Designing a minibinder against Cas2

The target is the CRISPR-associated endoribonuclease Cas2 from the Terrabacteria group. The site is a face of beta strands with a hydrophobic center, bordered by loops and charged side chains.

Target sequence: MICLVVYDIPNDRLRAKVADICLDYGLERIQYSAFMGELNHNRQSELLQKLRRRVGSQEANLQLFPICDKDARLRREIVVAGDKGCKNRESA

Starting binder, 87 residues: MSEEEMFRLFVEFLRAMRKVQENGEEEPSEEARRAARRFLENFEEFAKKNPEEARQHVEILEFLRKNLSGKLLEFYDAFKEEVKRLA

The binder's first helix lays Phe7 and Val11 against target Met36, while its third sets Ile60, Phe63 and Leu64 over the patch around target Leu4 and Val6. All structures here are predicted, and every change in binding is a computational estimate, not a measurement. Each design modifies the current lead, initially the starting binder.

Design 1. What does Leu14→Trp + Arg18→Gln do in the first helix?

Prediction: The pair is computed to be unfavorable and is dropped. Binder Leu14 grazes target Ile30 and Gln31, and binder Arg18 hydrogen-bonds to the backbone of target Arg29. The mutant cannot be placed reliably, so crowding by tryptophan or loss of that bond remains conjecture.

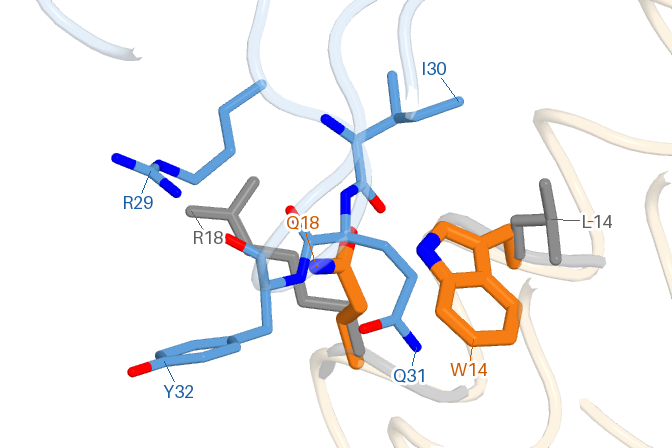
Leu14→Trp + Arg18→Gln overlaid on the earlier pose near target Arg29 to Tyr32, with old side chains gray, new ones orange and target residues blue. Each close-up shows one of several predicted models, with close polar atoms joined by dashes; the text follows the consensus of the predictions, so the two can differ.

Design 2. How does Arg18→Tyr + Glu53→His fare?

Prediction: It is computed to be favorable and becomes the current lead. Tyrosine lies along target Arg29 to Tyr32 and removes a positive charge beside Arg29. Hydrogen bonds from binder Arg18 and Gln21 go, but the binder's Leu14 backbone gains one to target Gln31. In the third helix, His53 brushes target Asp69 and Asp71. Either mutation may ease charge repulsion.

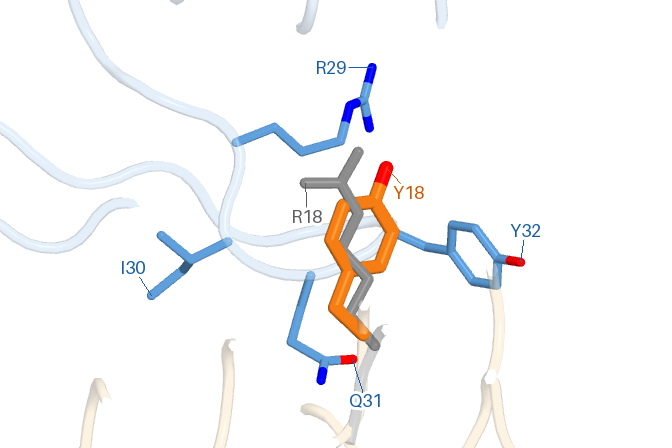
Arg18→Tyr beside target Arg29, Ile30, Gln31 and Tyr32.

Design 3. What follows from Glu62→Trp + Phe63→Arg in the third helix?

Prediction: The result is computed to be unfavorable, so the lead stands. Binder Phe63 covers target Val6, Tyr7, Asp8, Asn61 and Gln63, whereas arginine keeps only Gln63. Binder position 62 makes no lasting contact either way, suggesting that the cost lies in putting a charge on a partly hydrophobic patch.

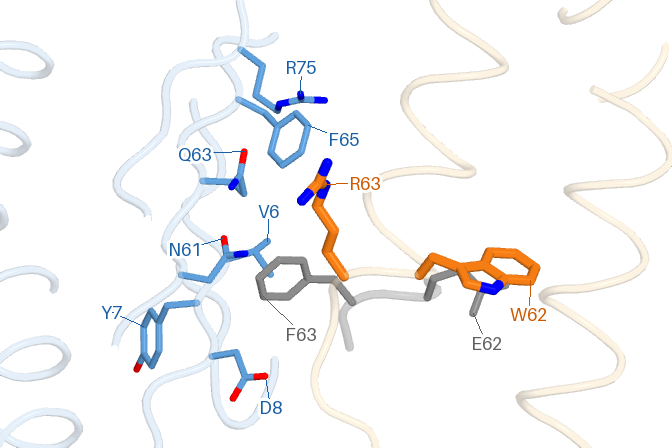
Glu62→Trp + Phe63→Arg with target Val6, Tyr7, Gln63 and Phe65.

Design 4. What about Arg15→Lys + Glu59→Asn?

Prediction: Computed to be neutral, the pair is not kept. In the first helix, lysine preserves the salt bridge to target Glu28 and the contact with target Ile30. In the third, asparagine gives up the bridge to target Arg75, which therefore seems dispensable.

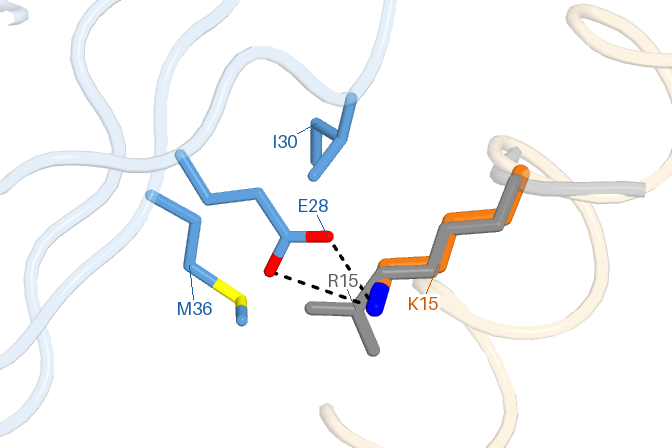
Arg15→Lys near target Glu28, Ile30 and Met36.

Design 5. How does the third helix respond to Glu59→Leu + Phe63→Met?

Prediction: Together they are computed to be favorable, and both carry forward. Leucine trades the salt bridge for packing against target Phe65 and Arg75. Flexible, nonpolar methionine retains the ring's target partners except Asp8. Wider hydrophobic coverage may explain the gain, though binder His53 also acquires a hydrogen bond to the backbone of target Ala72.

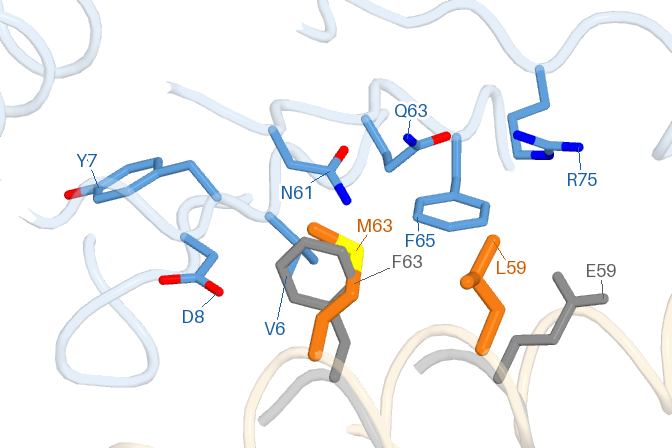
Glu59→Leu + Phe63→Met with target Val6, Gln63, Phe65 and Arg75.

Design 6. What is the effect of Glu4→Leu + Ser69→Lys?

Prediction: This design is computed to be favorable and takes the lead. Early in the first helix, leucine replaces an acid lying near target Asp69 and lightly meets target Ile67. The binder's loop residue 69 has no consistent partner, and its His53 loses the new hydrogen bond, so reduced repulsion is a plausible reason.

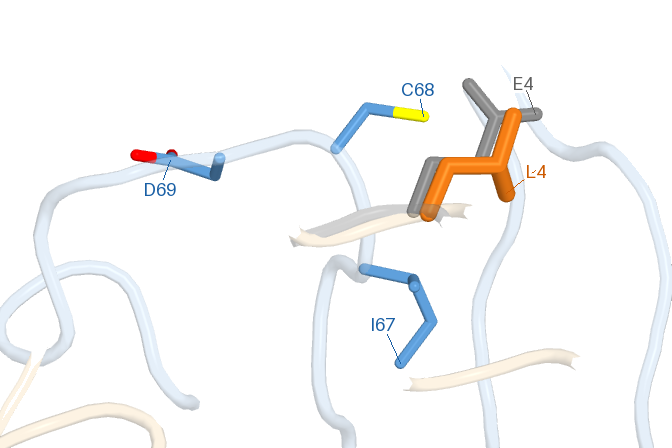
Glu4→Leu beside target Ile67, Cys68 and Asp69.

Design 7. What happens with Val11→Ile + Glu22→Asp in the first helix?

Prediction: The combination is computed to be unfavorable and is set aside. Isoleucine meets the same target residues as valine, Ile30 and Met36, while the shorter aspartate loses glutamate's hydrogen bond to target Tyr32. Added bulk or lost reach could be responsible.

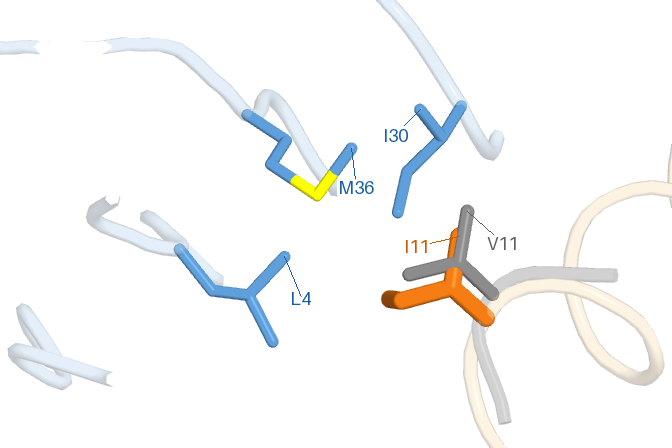
Val11→Ile among target Leu4, Ile30 and Met36.

Design 8. How does Leu4→Phe + Glu22→Gln compare?

Prediction: Binding is computed to be about the same, and the lead stays. Phenylalanine only skims target Ile2, Ile67 and Asp69. Glutamine also loses the bond to target Tyr32, hinting that the bulkier binder residue 11 is the trouble in Design 7.

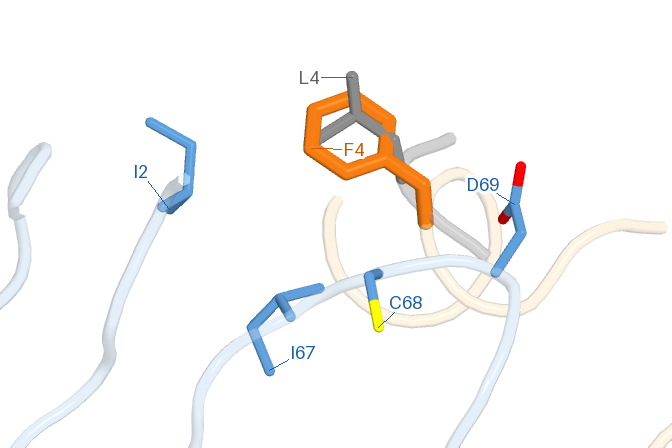
Binder Leu4→Phe near target Ile2, Ile67 and Asp69.

Design 9. What comes of Glu3→Asp + Tyr18→Leu + Ile60→Tyr + Met63→Asn?

Prediction: The set is computed to be strongly unfavorable and is discarded. No dependable pose emerges. In the current lead, binder Ile60 nestles against target Leu4, Val6 and Phe65, so tyrosine might crowd this center while polar asparagine suits it poorly. No single mutation can be blamed.

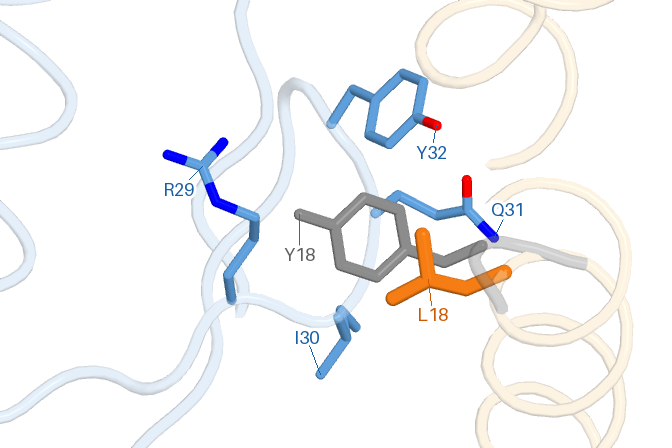
Tyr18→Leu alongside target Arg29 to Tyr32.

Design 10. What does Arg15→Gln + Leu59→Glu do?

Prediction: It is computed to be very unfavorable, leaving the lead unchanged. Glutamine still touches target Ile30 but forfeits the salt bridge to target Glu28. Glutamate regains the bridge to target Arg75 at the expense of packing against target Phe65. Both losses may matter.

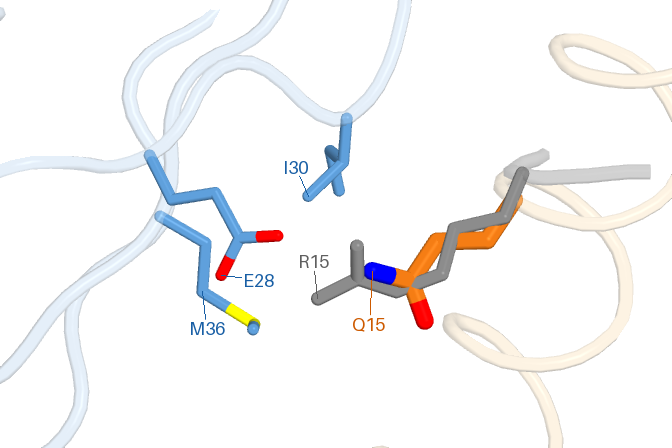
Arg15→Gln with target Glu28, Ile30 and Met36.

Design 11. How does Val11→Phe + Gln21→Ile + Glu22→Tyr + Met63→Gln turn out?

Prediction: These mutations are computed to be highly unfavorable, and none is kept. They alter binder residues resting on target Ile30, Met36, Tyr32 and Val6. Bulk at binder position 11 and polarity at 63 are suspects, but the mutant's placement is too uncertain to tell.

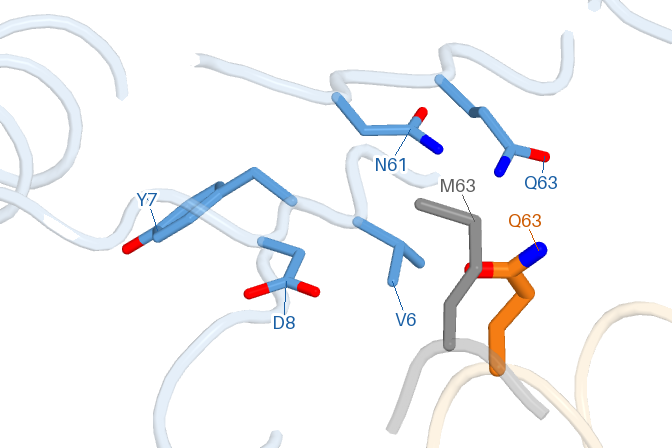
Met63→Gln near target Val6, Tyr7, Asn61 and Gln63.

Design 12. What about Glu3→Leu + Arg15→Met in the first helix?

Prediction: Computed to be sharply unfavorable, this pair is dropped. Methionine keeps contact with target Ile30 but has no charge to offer target Glu28. Binder Leu3 makes no stable contact, and binder Leu59 leaves target Phe65. Packing alone appears insufficient at binder position 15.

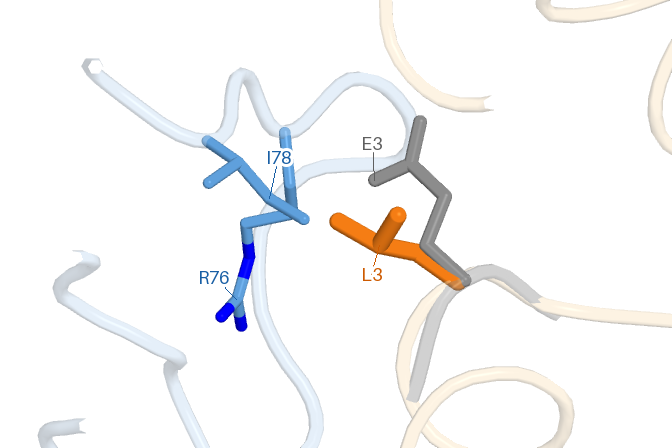
Glu3→Leu, with the earlier binder overlaid on the new pose, near target Arg76 and Ile78.

Design 13. What results from Glu52→Tyr + Leu64→Tyr in the third helix?

Prediction: The change is computed to be strongly unfavorable, and the lead holds. Binder Leu64 fits among target Val6, Gln31, Ser33 and Ala34, where tyrosine may be too large. That could outweigh removing the binder's acid near target Asp71, although there is no trustworthy pose to confirm it.

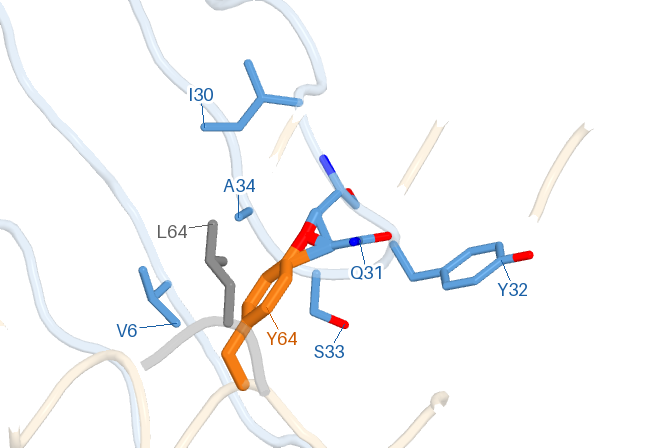
Leu64→Tyr among target Val6, Gln31, Ser33 and Ala34.

Design 14. How does the first helix respond to Phe7→Leu + Arg15→Asn?

Prediction: The design is computed to be very unfavorable and goes no further. Binder Phe7 spans target Leu4, Met36 and Ile67, but leucine reaches only Ile67. Asparagine loses the bridge to target Glu28, and binder Leu59 also loses its packing. Shortening both side chains may unsettle the wider interface.

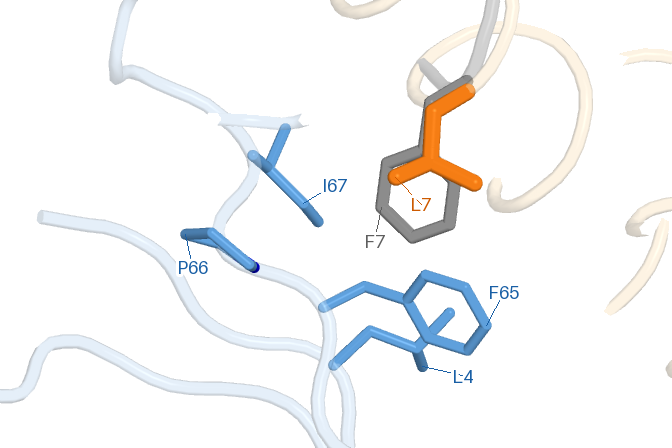
Phe7→Leu, with the earlier binder overlaid on the new pose, near target Leu4, Phe65 and Ile67.

Design 15. What follows from Tyr18→Gln + His53→Met + Ile60→Met + Met63→Thr?

Prediction: Jointly they are computed to be highly unfavorable, so none carries forward. The binder loses its ring along target Arg29 to Tyr32, and two side chains over target Val6 change shape. With the resulting pose uncertain, contacts cannot identify the cause.

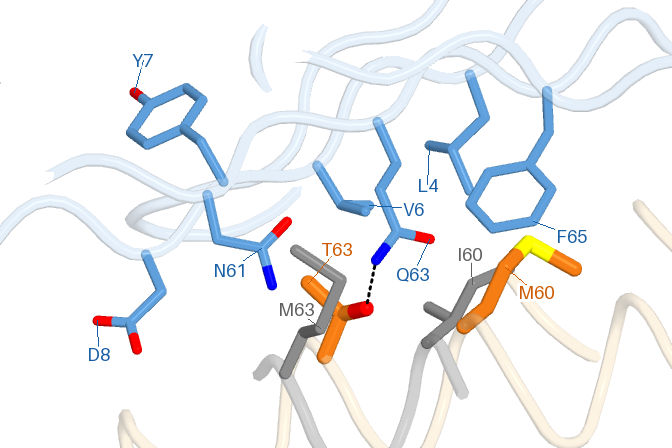
Ile60→Met + Met63→Thr with target Leu4, Val6, Gln63 and Phe65.

Design 16. What is the effect of Glu3→Gln + Tyr18→Arg?

Prediction: The outcome is computed to be neutral, and the current lead remains. Binder Gln3 packs against target Ile67 and makes hydrogen bonds involving the backbone with target Cys68 and Asp69. Arginine restores both the bond to target Arg29 and the like charge beside it, while binder Leu59 leaves target Arg75. Gains and losses may cancel.

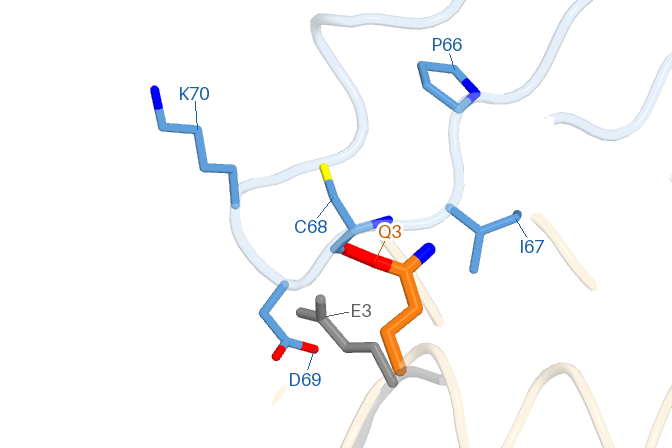
Glu3→Gln alongside target Pro66 to Lys70.

Design 17. How does Glu3→Tyr + Leu4→Tyr + Tyr18→Gln + Leu59→Asp fare?

Prediction: It is computed to be unfavorable and is not adopted. Both new tyrosines rest on target Ile67 and bond through their backbones to target Asp69. Binder Gln18 bonds to the backbone of target Tyr32, but binder Leu14 loses its bond to target Gln31. Aspartate bridges to target Arg75 and abandons target Phe65. The losses apparently dominate.

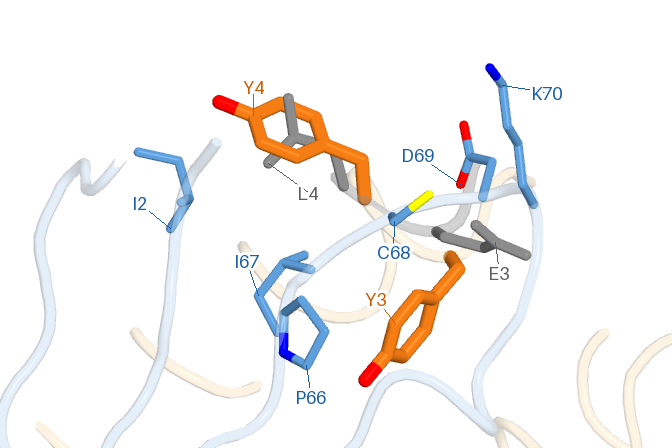
Binder Glu3→Tyr + Leu4→Tyr near target Ile2, Ile67 and Asp69.

Design 18. What happens with Glu3→Ala + Leu9→Arg + Glu52→Gly + Gln56→Asn?

Prediction: The set is computed to be favorable and becomes the current lead. The backbones of binder Ala3 and Leu4 hydrogen-bond to target Asp69, and glycine removes an acid near target Asp71. Binder Asn56 keeps contact with target Phe65, while binder Arg9 has no steady partner. Shedding negative charge may help the binder settle against this acidic loop, though no mutation is tested alone.

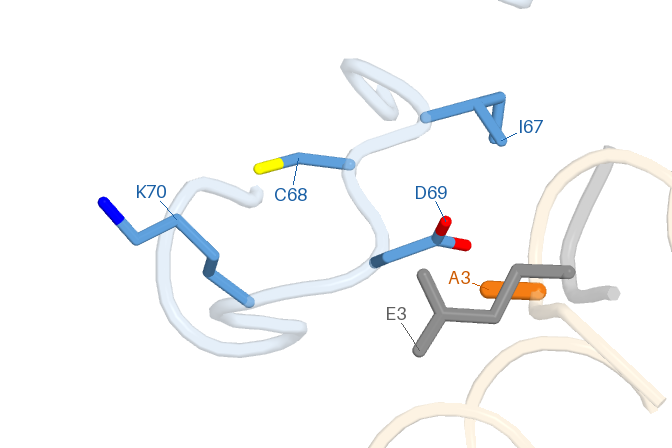
Glu3→Ala beside target Ile67, Cys68, Asp69 and Lys70.

Design 18 is the best overall, with a confidently modelled interface and predicted binding far better than the start. It carries Glu3→Ala + Glu4→Leu + Leu9→Arg + Arg18→Tyr + Glu52→Gly + Glu53→His + Gln56→Asn + Glu59→Leu + Phe63→Met + Ser69→Lys.

Final sequence: MSALEMFRRFVEFLRAMYKVQENGEEEPSEEARRAARRFLENFEEFAKKNPGHARNHVLILEMLRKNLKGKLLEFYDAFKEEVKRLA

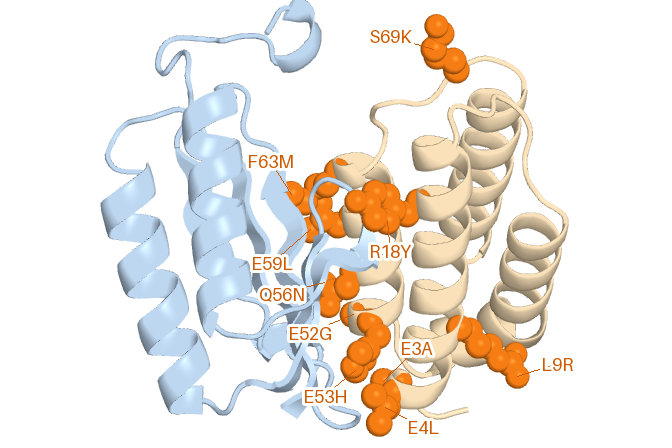
The final complex, with the target pale blue, the binder pale orange and side chains that differ from the start as orange spheres.

Because the mutations come in groups, preferences at single positions are inferences. The predictions favor well-fitted hydrophobic side chains across the target's strands: binder Phe7 and Val11 in the first helix, and Leu59, Ile60, Met63 and Leu64 in the third. At the rim, they favor arginine or lysine at binder position 15 to pair with target Glu28, and they accommodate binder Tyr18 along target Arg29 to Tyr32. Near target Asp69 and Asp71, they favor nonacidic residues at binder positions 3, 4, 52 and 53, with backbone hydrogen bonds from the first two.

The predictions argue against removing the positive charge at binder position 15, shrinking 7, enlarging 11, 60 or 64, returning an acid to 59, or placing a polar or charged side chain at 63.